# Changing a minibinder against a DUF4265 protein

The target is a DUF4265 domain-containing protein.

Target sequence: MKYQTGEYEAVHQAPVWRDRANFIFVAHLGTKDGSNEWEQLWGQKTATHKFILCCIPFFAQDIALGDEVETDVDFVVQRVVQHGGQTTFRVWFGGHNKATREALMLEIETMNPLMEWSSENLLALSLSDGIEAQCMANYLQAREEQGLLKYETGRR

Starting binder sequence: MVKPEVVVEYEGKKFVIDNDGSIKPVKNEADADVEYEIDDEEAIEEFARFMRNRYGKKLKEVFEEQ

Here is the predicted structure of the unmutated complex.
């Protein structure tokens, strides 16, 4: 695959649905200094160029764990065919001490999210749409207002 | 970009993250409040990519209303 020889700005070492995943595709994240940026993604093939996303995107926008997506001939994500019922949050913890991070993580874990770490500073979360996602959104907003983290939802 | 949203410090220098994920030196360092001290280049680039996504949402959601 042509992206195997290139560089990816993000890859998933431990996709939450690894057991379902049987294919690798990519999302275009943007350009930096004239170079394209990519996120490598895990999927379960459902048809030619259609895949159920099996990881929680760290940077790709408008797609979520469980979505069925369609790619182009080069396996670059183009659109969502069917929403999979999950809401994504990405949380930046950088600059805080270990005790603060551990306290935040204990509270986050009580809401039973699926989780993937991009680095020690960036956490991706997935929760079912509705009340579960709303509870996480309320929590993250309150903590950001306290200056303890930053978050975003990956949706436009 | 008159109102810098996030200032980071790396190797003793201050940078602002623009709406497109660009990392630019702070022009007026005396007035810039550092929110994060980041100790490697990969972490700065990761943060900038995270913030580019945050800016690109038009910020009409909760965190844009501030």
């Amino acid at each position: 695959m042509k992206y195997q020889t290139g560089e990816y700005e993000a890859v998933h070492q431990a996709p939450v649905w690894r057991d379902r995943a049987n294919f690798i595709f990519v999302a275009h994240l943007g350009t930096k200094d004239g170079s394209n940026e990519w996120e490598q993604l895990w999927g379960q093939k459902t048809a030619t160029h259609k895949f159920i996303l099996c990881c929680i995107p760290f940077f790709a926008q408008d797609i979520a764990l469980g979505d069925e997506v369609e790619t182009d001939v080069d396996f670059v994500v183009q659109r969502v065919v069917q929403h999979g019922g999950q809401t994504t949050f990405r949380v930046w913890f950088g600059g805080h001490n270990k005790a603060t991070r551990e306290a935040l993580m204990l509270e986050i874990e009580t809401m039973n999210p699926l989780m993937e770490w991009s680095s020690e500073n960036l956490l991706a979360l997935s929760l079912s749409d509705g009340i579960e996602a709303q509870c996480m959104a309320n929590y993250l907003q309150a903590r950001e207002e306290q200056g303890l983290l930053k978050y975003e939802t990956g949706r436009r | 970009m008159v109102k810098p949203e996030v200032v980071v410090e790396y190797e003793g220098k201050k940078f602002v993250i623009d709406n497109d994920g660009s990392i630019k030196p702070v022009k007026n360092e005396a007035d810039a409040d550092v929110e994060y001290e980041i100790d490697d280049e990969e972490a700065i680039e990761e943060f900038a990519r995270f913030m580019r996504n945050r800016y690109g949402k038009k910020l009409k959601e909760v965190f844009e209303e501030q």

All structures here, and the direction of every shift in binding, are computed predictions that no measurement has confirmed.

## Y36I and R49V

Binder loop residue Y36 rests against target W92, G94 and K150. R49, on the binder's first helix, touches target E9 and F59 and forms a salt bridge with E37. Is the Y36I/R49V candidate predicted to be the better binder?

No, it is predicted to be far worse, and the starting design stays. No reliable binding pose emerges, perhaps because the smaller side chains give up both an aromatic surface and a charge pair.

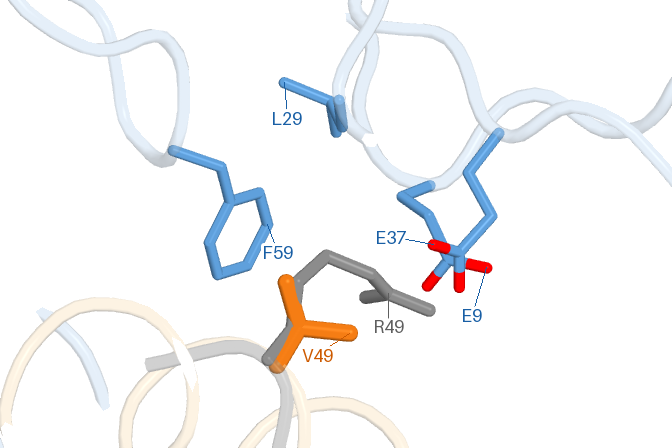
R49V near target E9, L29, E37 and F59, with the old side chain gray, the new one orange and target residues blue. Dashes in these pictures mark polar contacts in a single prediction; the text follows the consensus of the predictions, so the two can differ.

## M51R and V62L

On the binder's first helix, M51 grazes target K150, while V62 makes no lasting contact. What is the verdict on M51R with V62L?

Strongly detrimental to predicted binding, with no dependable pose. Arginine may be repelled by target K150, or either change may disturb the binder's own packing.

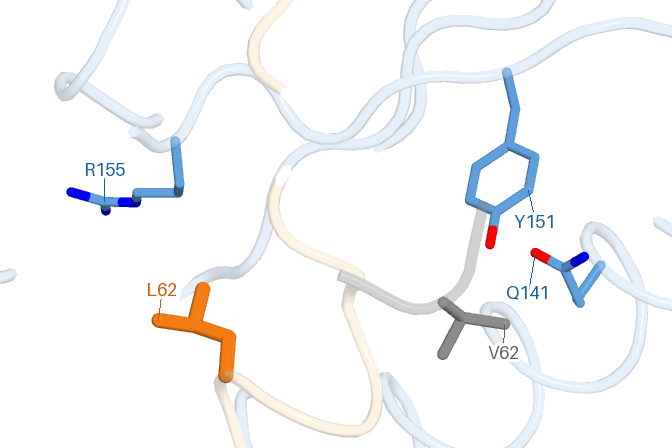
V62L with target Q141, Y151 and R155.

## E46L and F50I

Binder helix residue E46 touches target F59, W92 and L122 and hydrogen-bonds to S118 and S119. Binder F50 nestles among target R90, W92, L122, K150, Y151 and E152. How do E46L and F50I affect the thermodynamic favorability of binding?

It is predicted to drop sharply, and the binder's placement becomes uncertain. Leucine cannot make glutamate's hydrogen bonds and isoleucine lacks phenylalanine's broad ring, so either loss could be responsible.

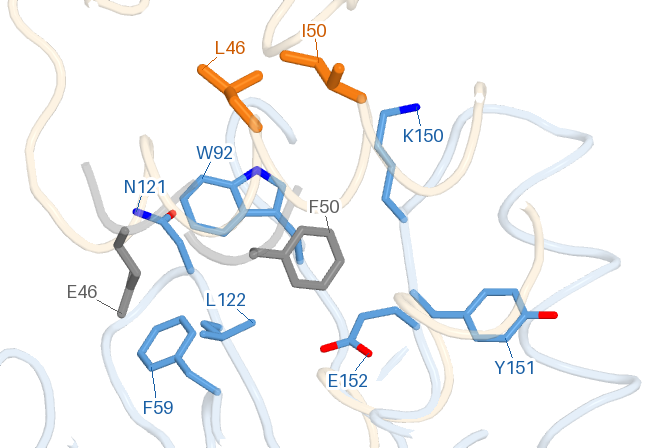
F50I and E46L with target F59, W92, L122 and K150.

## F47Y and R52Y

On the binder helix, F47 lies against target W92 and K150, and R52 forms a salt bridge with target E37. Are F47Y and R52Y likely to strengthen binding?

Yes, the predicted gain is large, and this becomes the best design so far. Binder Y47 keeps both partners, while Y52 only brushes target L29. The pose shifts: binder E9 meets target K32 and bonds to the backbone of D33, despite that residue's like charge. Binder E35 loses target K150, and binder Y36 loses target W92 and G94. The new seating may help, but the contacts single out neither change.

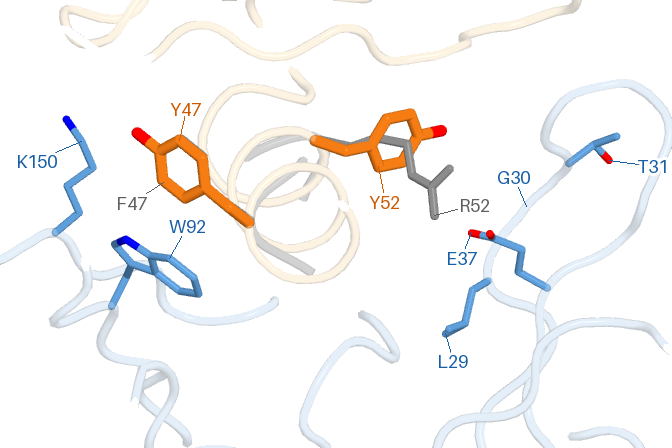
F47Y and R52Y with target L29, E37, W92 and K150.

## E9K and F50R

Binder E9, on the first strand, meets target K32 and D33, and binder F50 fills the site around target W92 and L122. What do E9K and F50R mean for target engagement?

Much weaker engagement is predicted, without a trustworthy pose. Lysine might suit target D33 but repel K32, and arginine probably pays a price for bringing charge into a hydrophobic site.

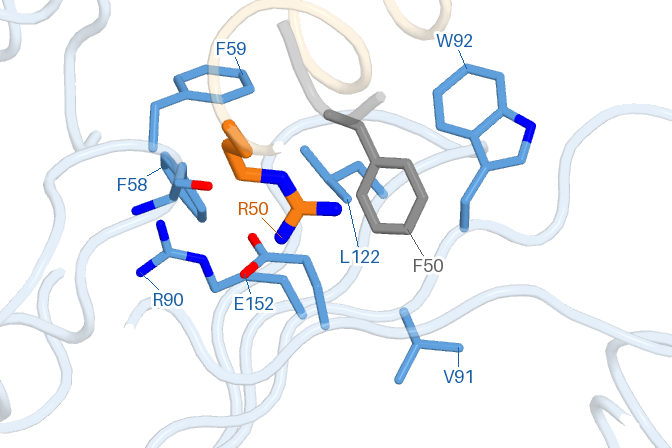
F50R with target F59, R90, W92, L122 and E152.

## E46H and Y47W

Binder E46 hydrogen-bonds to target S118 and S119, while binder Y47 leans on target W92 and K150. Is the E46H/Y47W candidate predicted to bind better?

No, it is predicted to be far worse, and no clear pose forms. Histidine may fit the two serines poorly, and tryptophan may be too bulky.

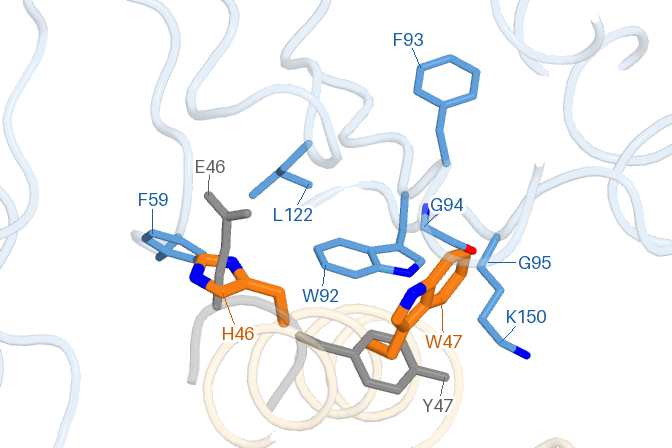
E46H and Y47W with target F59, W92, L122 and K150.

## E46K, Y47R and F50M

Binder E46, Y47 and F50 all press against target W92. What is the verdict on E46K, Y47R and F50M together?

Highly detrimental in the prediction, which leaves the binder's position unresolved. Reversing one charge, adding another and removing two rings probably dismantles the cluster around that tryptophan.

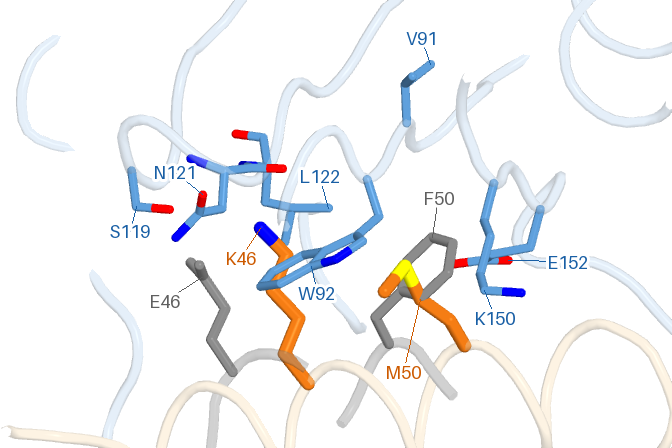
F50M and E46K with target W92, S119, L122 and K150.

## R49Y and M51Y

Binder R49 now touches target Y8 and F59 and pairs with E37, while binder M51 rests on target K150. How do R49Y and M51Y affect the favorability of binding?

It is computed to fall steeply. Binder Y49 lies against target E9, L29, E37 and F59 with no salt bridge, and binder Y51 finds no steady partner. The pose moves, separating binder E9 from target K32 and D33 and putting binder E45 near the target's acidic E9 and E37. Trading attraction for repulsion plausibly contributes.

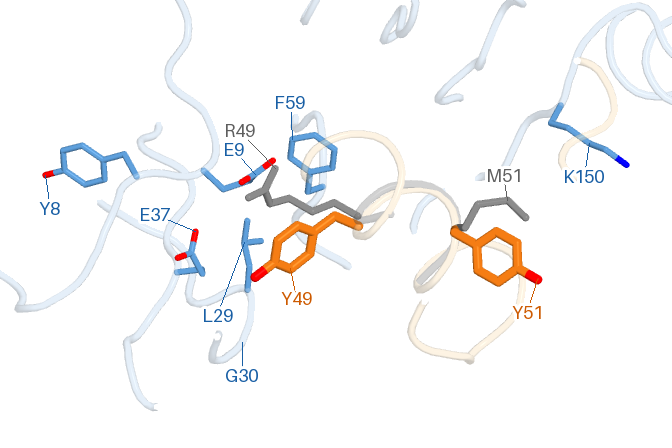
R49Y and M51Y with target E9, E37, F59 and K150.

## Y47F, R54M and K57W

Binder Y47 touches target W92 and K150. Farther along the binder helix, R54 pairs with target E144, bonds to the Y151 backbone and touches E152, while binder K57 meets target R156. Are Y47F, R54M and K57W likely to strengthen binding?

No, they are expected to weaken it greatly, and no convincing pose remains. Losing the polar contacts of binder R54 is a plausible cause, though it is not tested alone.

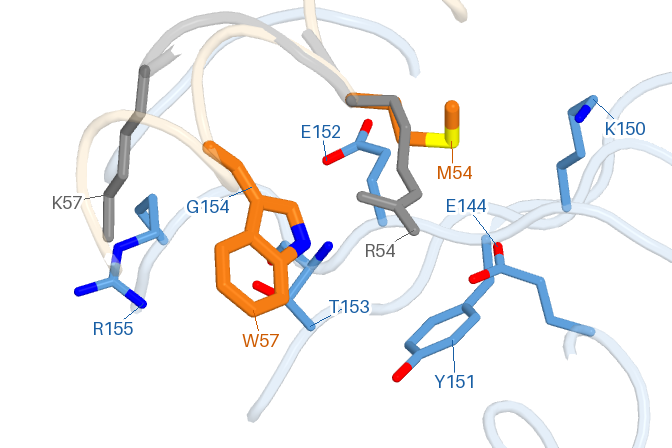
R54M and K57W with target E144, Y151, E152 and R155.

## K14H and K57W

K14, on the binder's second strand, forms a salt bridge with target D33, and binder K57 touches target R156. What follows for target engagement from K14H and K57W?

Predicted engagement is far weaker, with no reliable placement. Histidine, being mostly neutral, probably gives up the salt bridge, and tryptophan may be hard to accommodate.

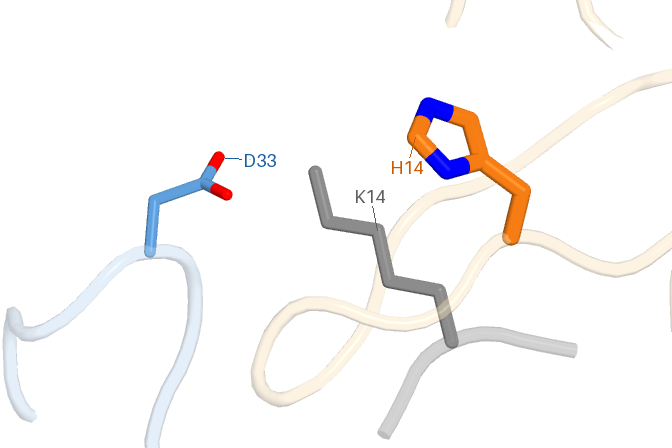
K14H with target D33.

## E46I and F50V

Binder E46 bonds to target S118 and S119, and both it and binder F50 touch target W92 and L122. Is the E46I/F50V candidate predicted to be the better binder?

No, it is predicted to be much worse, and its pose is uncertain. As with E46L/F50I, hydrophobicity alone seems insufficient. Both new residues are also beta-branched, which may strain the helix.

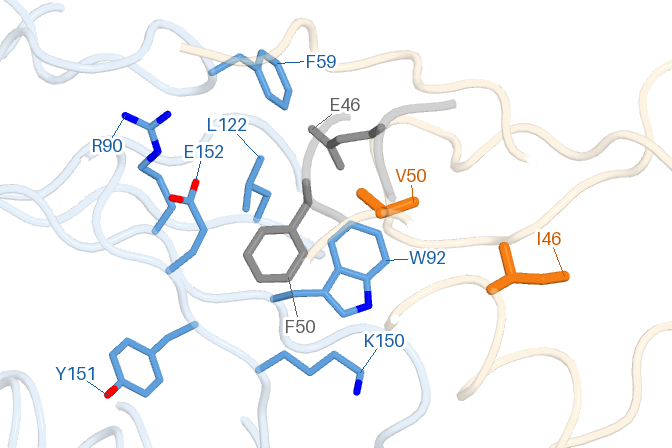
F50V and E46I with target F59, R90, W92 and L122.

## A30E, Y47F and Y52R

Binder loop residue A30 has no regular target partner. Binder Y47 touches target W92 and K150, and binder Y52 skims target L29. What is the verdict on A30E, Y47F and Y52R?

Severely detrimental to modelled binding, with no settled pose. This candidate is the starting sequence plus A30E, so it probably forfeits the earlier gain. The contacts do not explain why the pose is lost too.

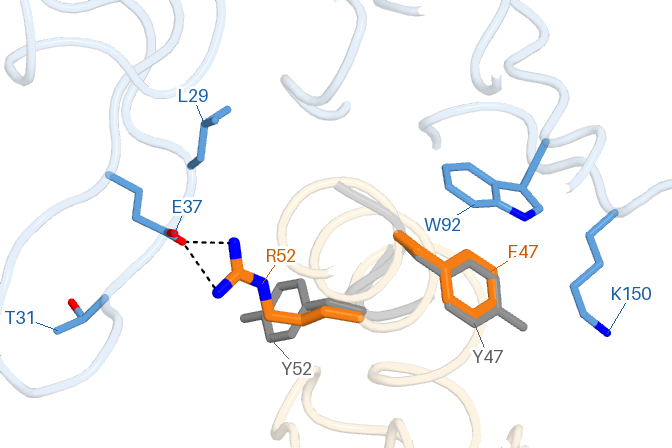
Y47F and Y52R with target L29, E37, W92 and K150.

## N19D, Y47L and R54K

Binder loop residue N19 hydrogen-bonds to target K150. Binder Y47 touches target W92 and K150, and binder R54 engages target E144, Y151 and E152. How do N19D, Y47L and R54K affect the favorability of binding?

It is predicted to go down. Binder K54 preserves arginine's contacts, but D19 lets go of the target and L47 keeps only target W92. Binder E35 and Y36 regain their starting partners, while binder E9 loses target K32 and D33. The loosened hold at binder positions 9, 19 and 47 may outweigh those gains.

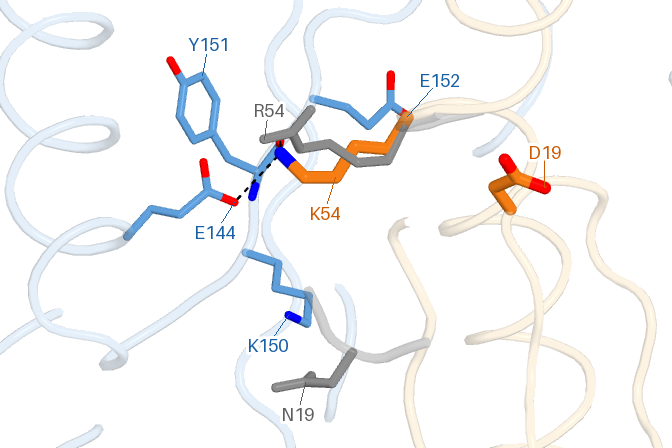
R54K and N19D with target E144, K150, Y151 and E152.

## D18Y, Y52R and F63L

Neither D18, on the binder's second strand, nor F63, on its helix, touches the target consistently. Binder Y52 just reaches target L29. Are D18Y, Y52R and F63L likely to strengthen binding?

Yes, stronger binding is predicted, and this becomes the best design so far. Binder R52 restores the salt bridge to target E37 and bonds to the L29 backbone. Binder R49 gains target E9. Target K150 pairs with binder E5, while losing its bonds to binder N19 and its packing against Y47. The arginine is a plausible contributor, but binder Y18 and L63, still without steady target contacts, could act through the fold.

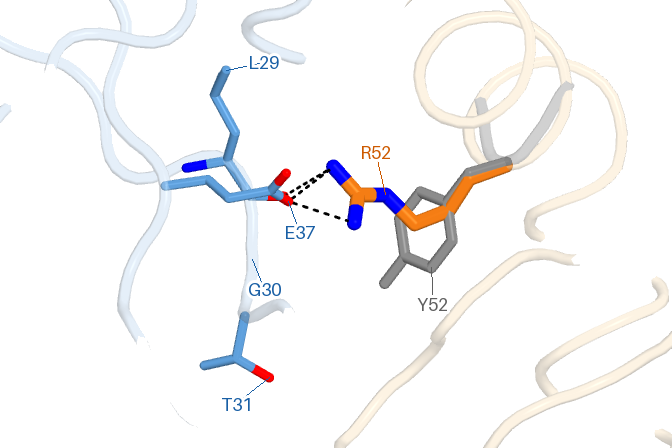
Y52R with target L29, G30, T31 and E37.

## E5Y, A43F and R49Y

Binder strand residue E5 pairs with target K150. On the binder helix, A43 grazes target W92 and N121, and R49 touches target E9 and F59 and pairs with E37. What do E5Y, A43F and R49Y mean for target engagement?

Weaker engagement is predicted. Binder F43 lies against target W92, G94 and N121, and binder Y49 touches target Y8 and F59 and hydrogen-bonds to E37. Binder N19 and N53 gain bonds to target K150 and Q61, respectively. However, binder Y5 disengages, and binder E45 loses its salt bridge to target K32. The added contacts apparently cannot repay the lost charge pairs.

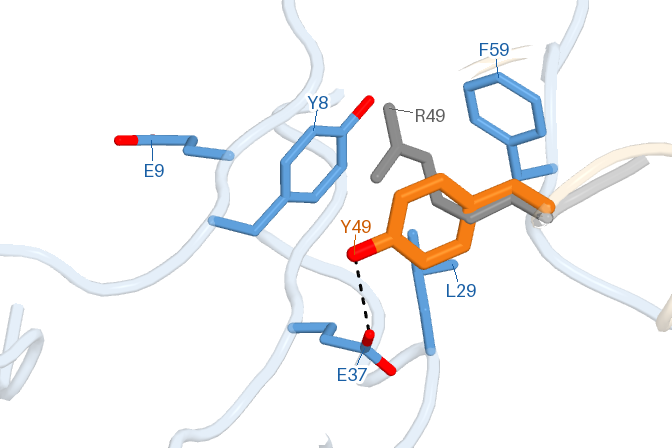
R49Y with target Y8, E9, L29, E37 and F59.

## Y47E, F50T and K57Q

Binder Y47 now touches target W92 and hydrogen-bonds to K150. Binder F50 fills its site beside target W92, and binder K57 brushes target R156. Is the Y47E/F50T/K57Q candidate predicted to bind better?

No, it is predicted to be worse. Binder E47 keeps target W92, Q57 has no steady partner, and T50 only skims target F59, W92, L122 and E152. Binder I38 and M51 pick up target G94 and W92, respectively, but threonine probably leaves the phenylalanine site underfilled.

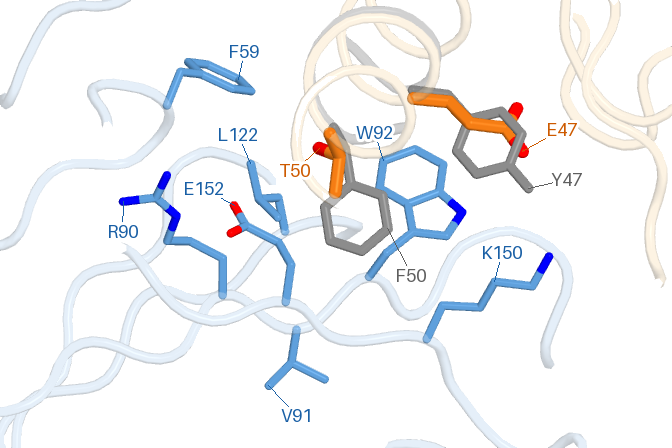
F50T and Y47E with target F59, W92, L122, K150 and E152.

## N28E, A30E and Y47F

Binder loop residues N28 and A30 make no lasting target contact, while binder Y47 touches target W92 and bonds to K150. What is the verdict on N28E, A30E and Y47F?

Neutral: predicted binding is about the same, and the best design so far stays. Neither glutamate engages the target, and binder F47 rests on target W92 and K150. In this background, the tyrosine hydroxyl appears dispensable.

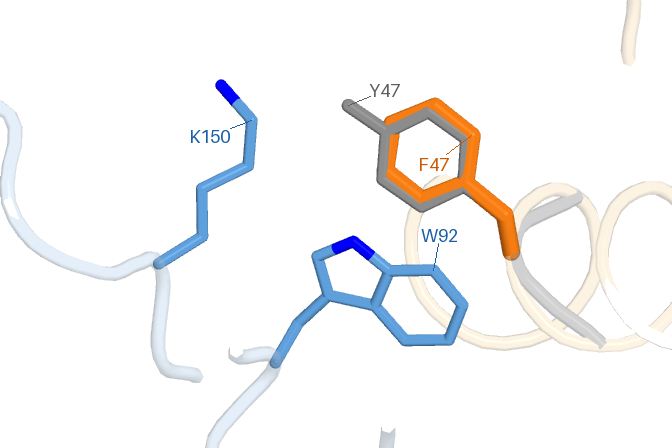
Y47F with target W92 and K150.

## What this target wants from a binder

The best design overall carries D18Y, F47Y and F63L, with binder R52 restored, and is predicted to bind far better than the start.

Final binder sequence: MVKPEVVVEYEGKKFVIYNDGSIKPVKNEADADVEYEIDDEEAIEEYARFMRNRYGKKLKEVLEEQ

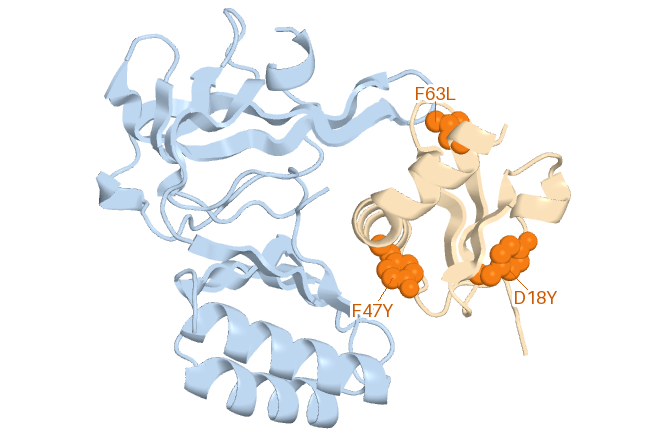
The final complex, with the target pale blue, the binder pale orange and side chains that differ from the start as orange spheres.

The predictions favor a binder helix that sets aromatic rings against target W92: phenylalanine at position 50, and tyrosine at 47, where phenylalanine also serves in the final background. Beside them, they favor glutamate at 46 to hydrogen-bond with target S118 and S119.

Around this core, the predictions favor complementary charges. Binder R49 and R52 pair with target E37. Binder R54 pairs with target E144, a contact lysine can also make. Binder E5, K14 and E45 meet target K150, D33 and K32, respectively, while binder E9 and N53 bond to the target backbone at D33 and F59.

The computed outcomes argue against replacing binder E46 or F50, removing the positive charge at 49 or 54, or putting tryptophan or a nonaromatic residue at 47. Every candidate combines changes, so these preferences are inferred from patterns and are not isolated effects.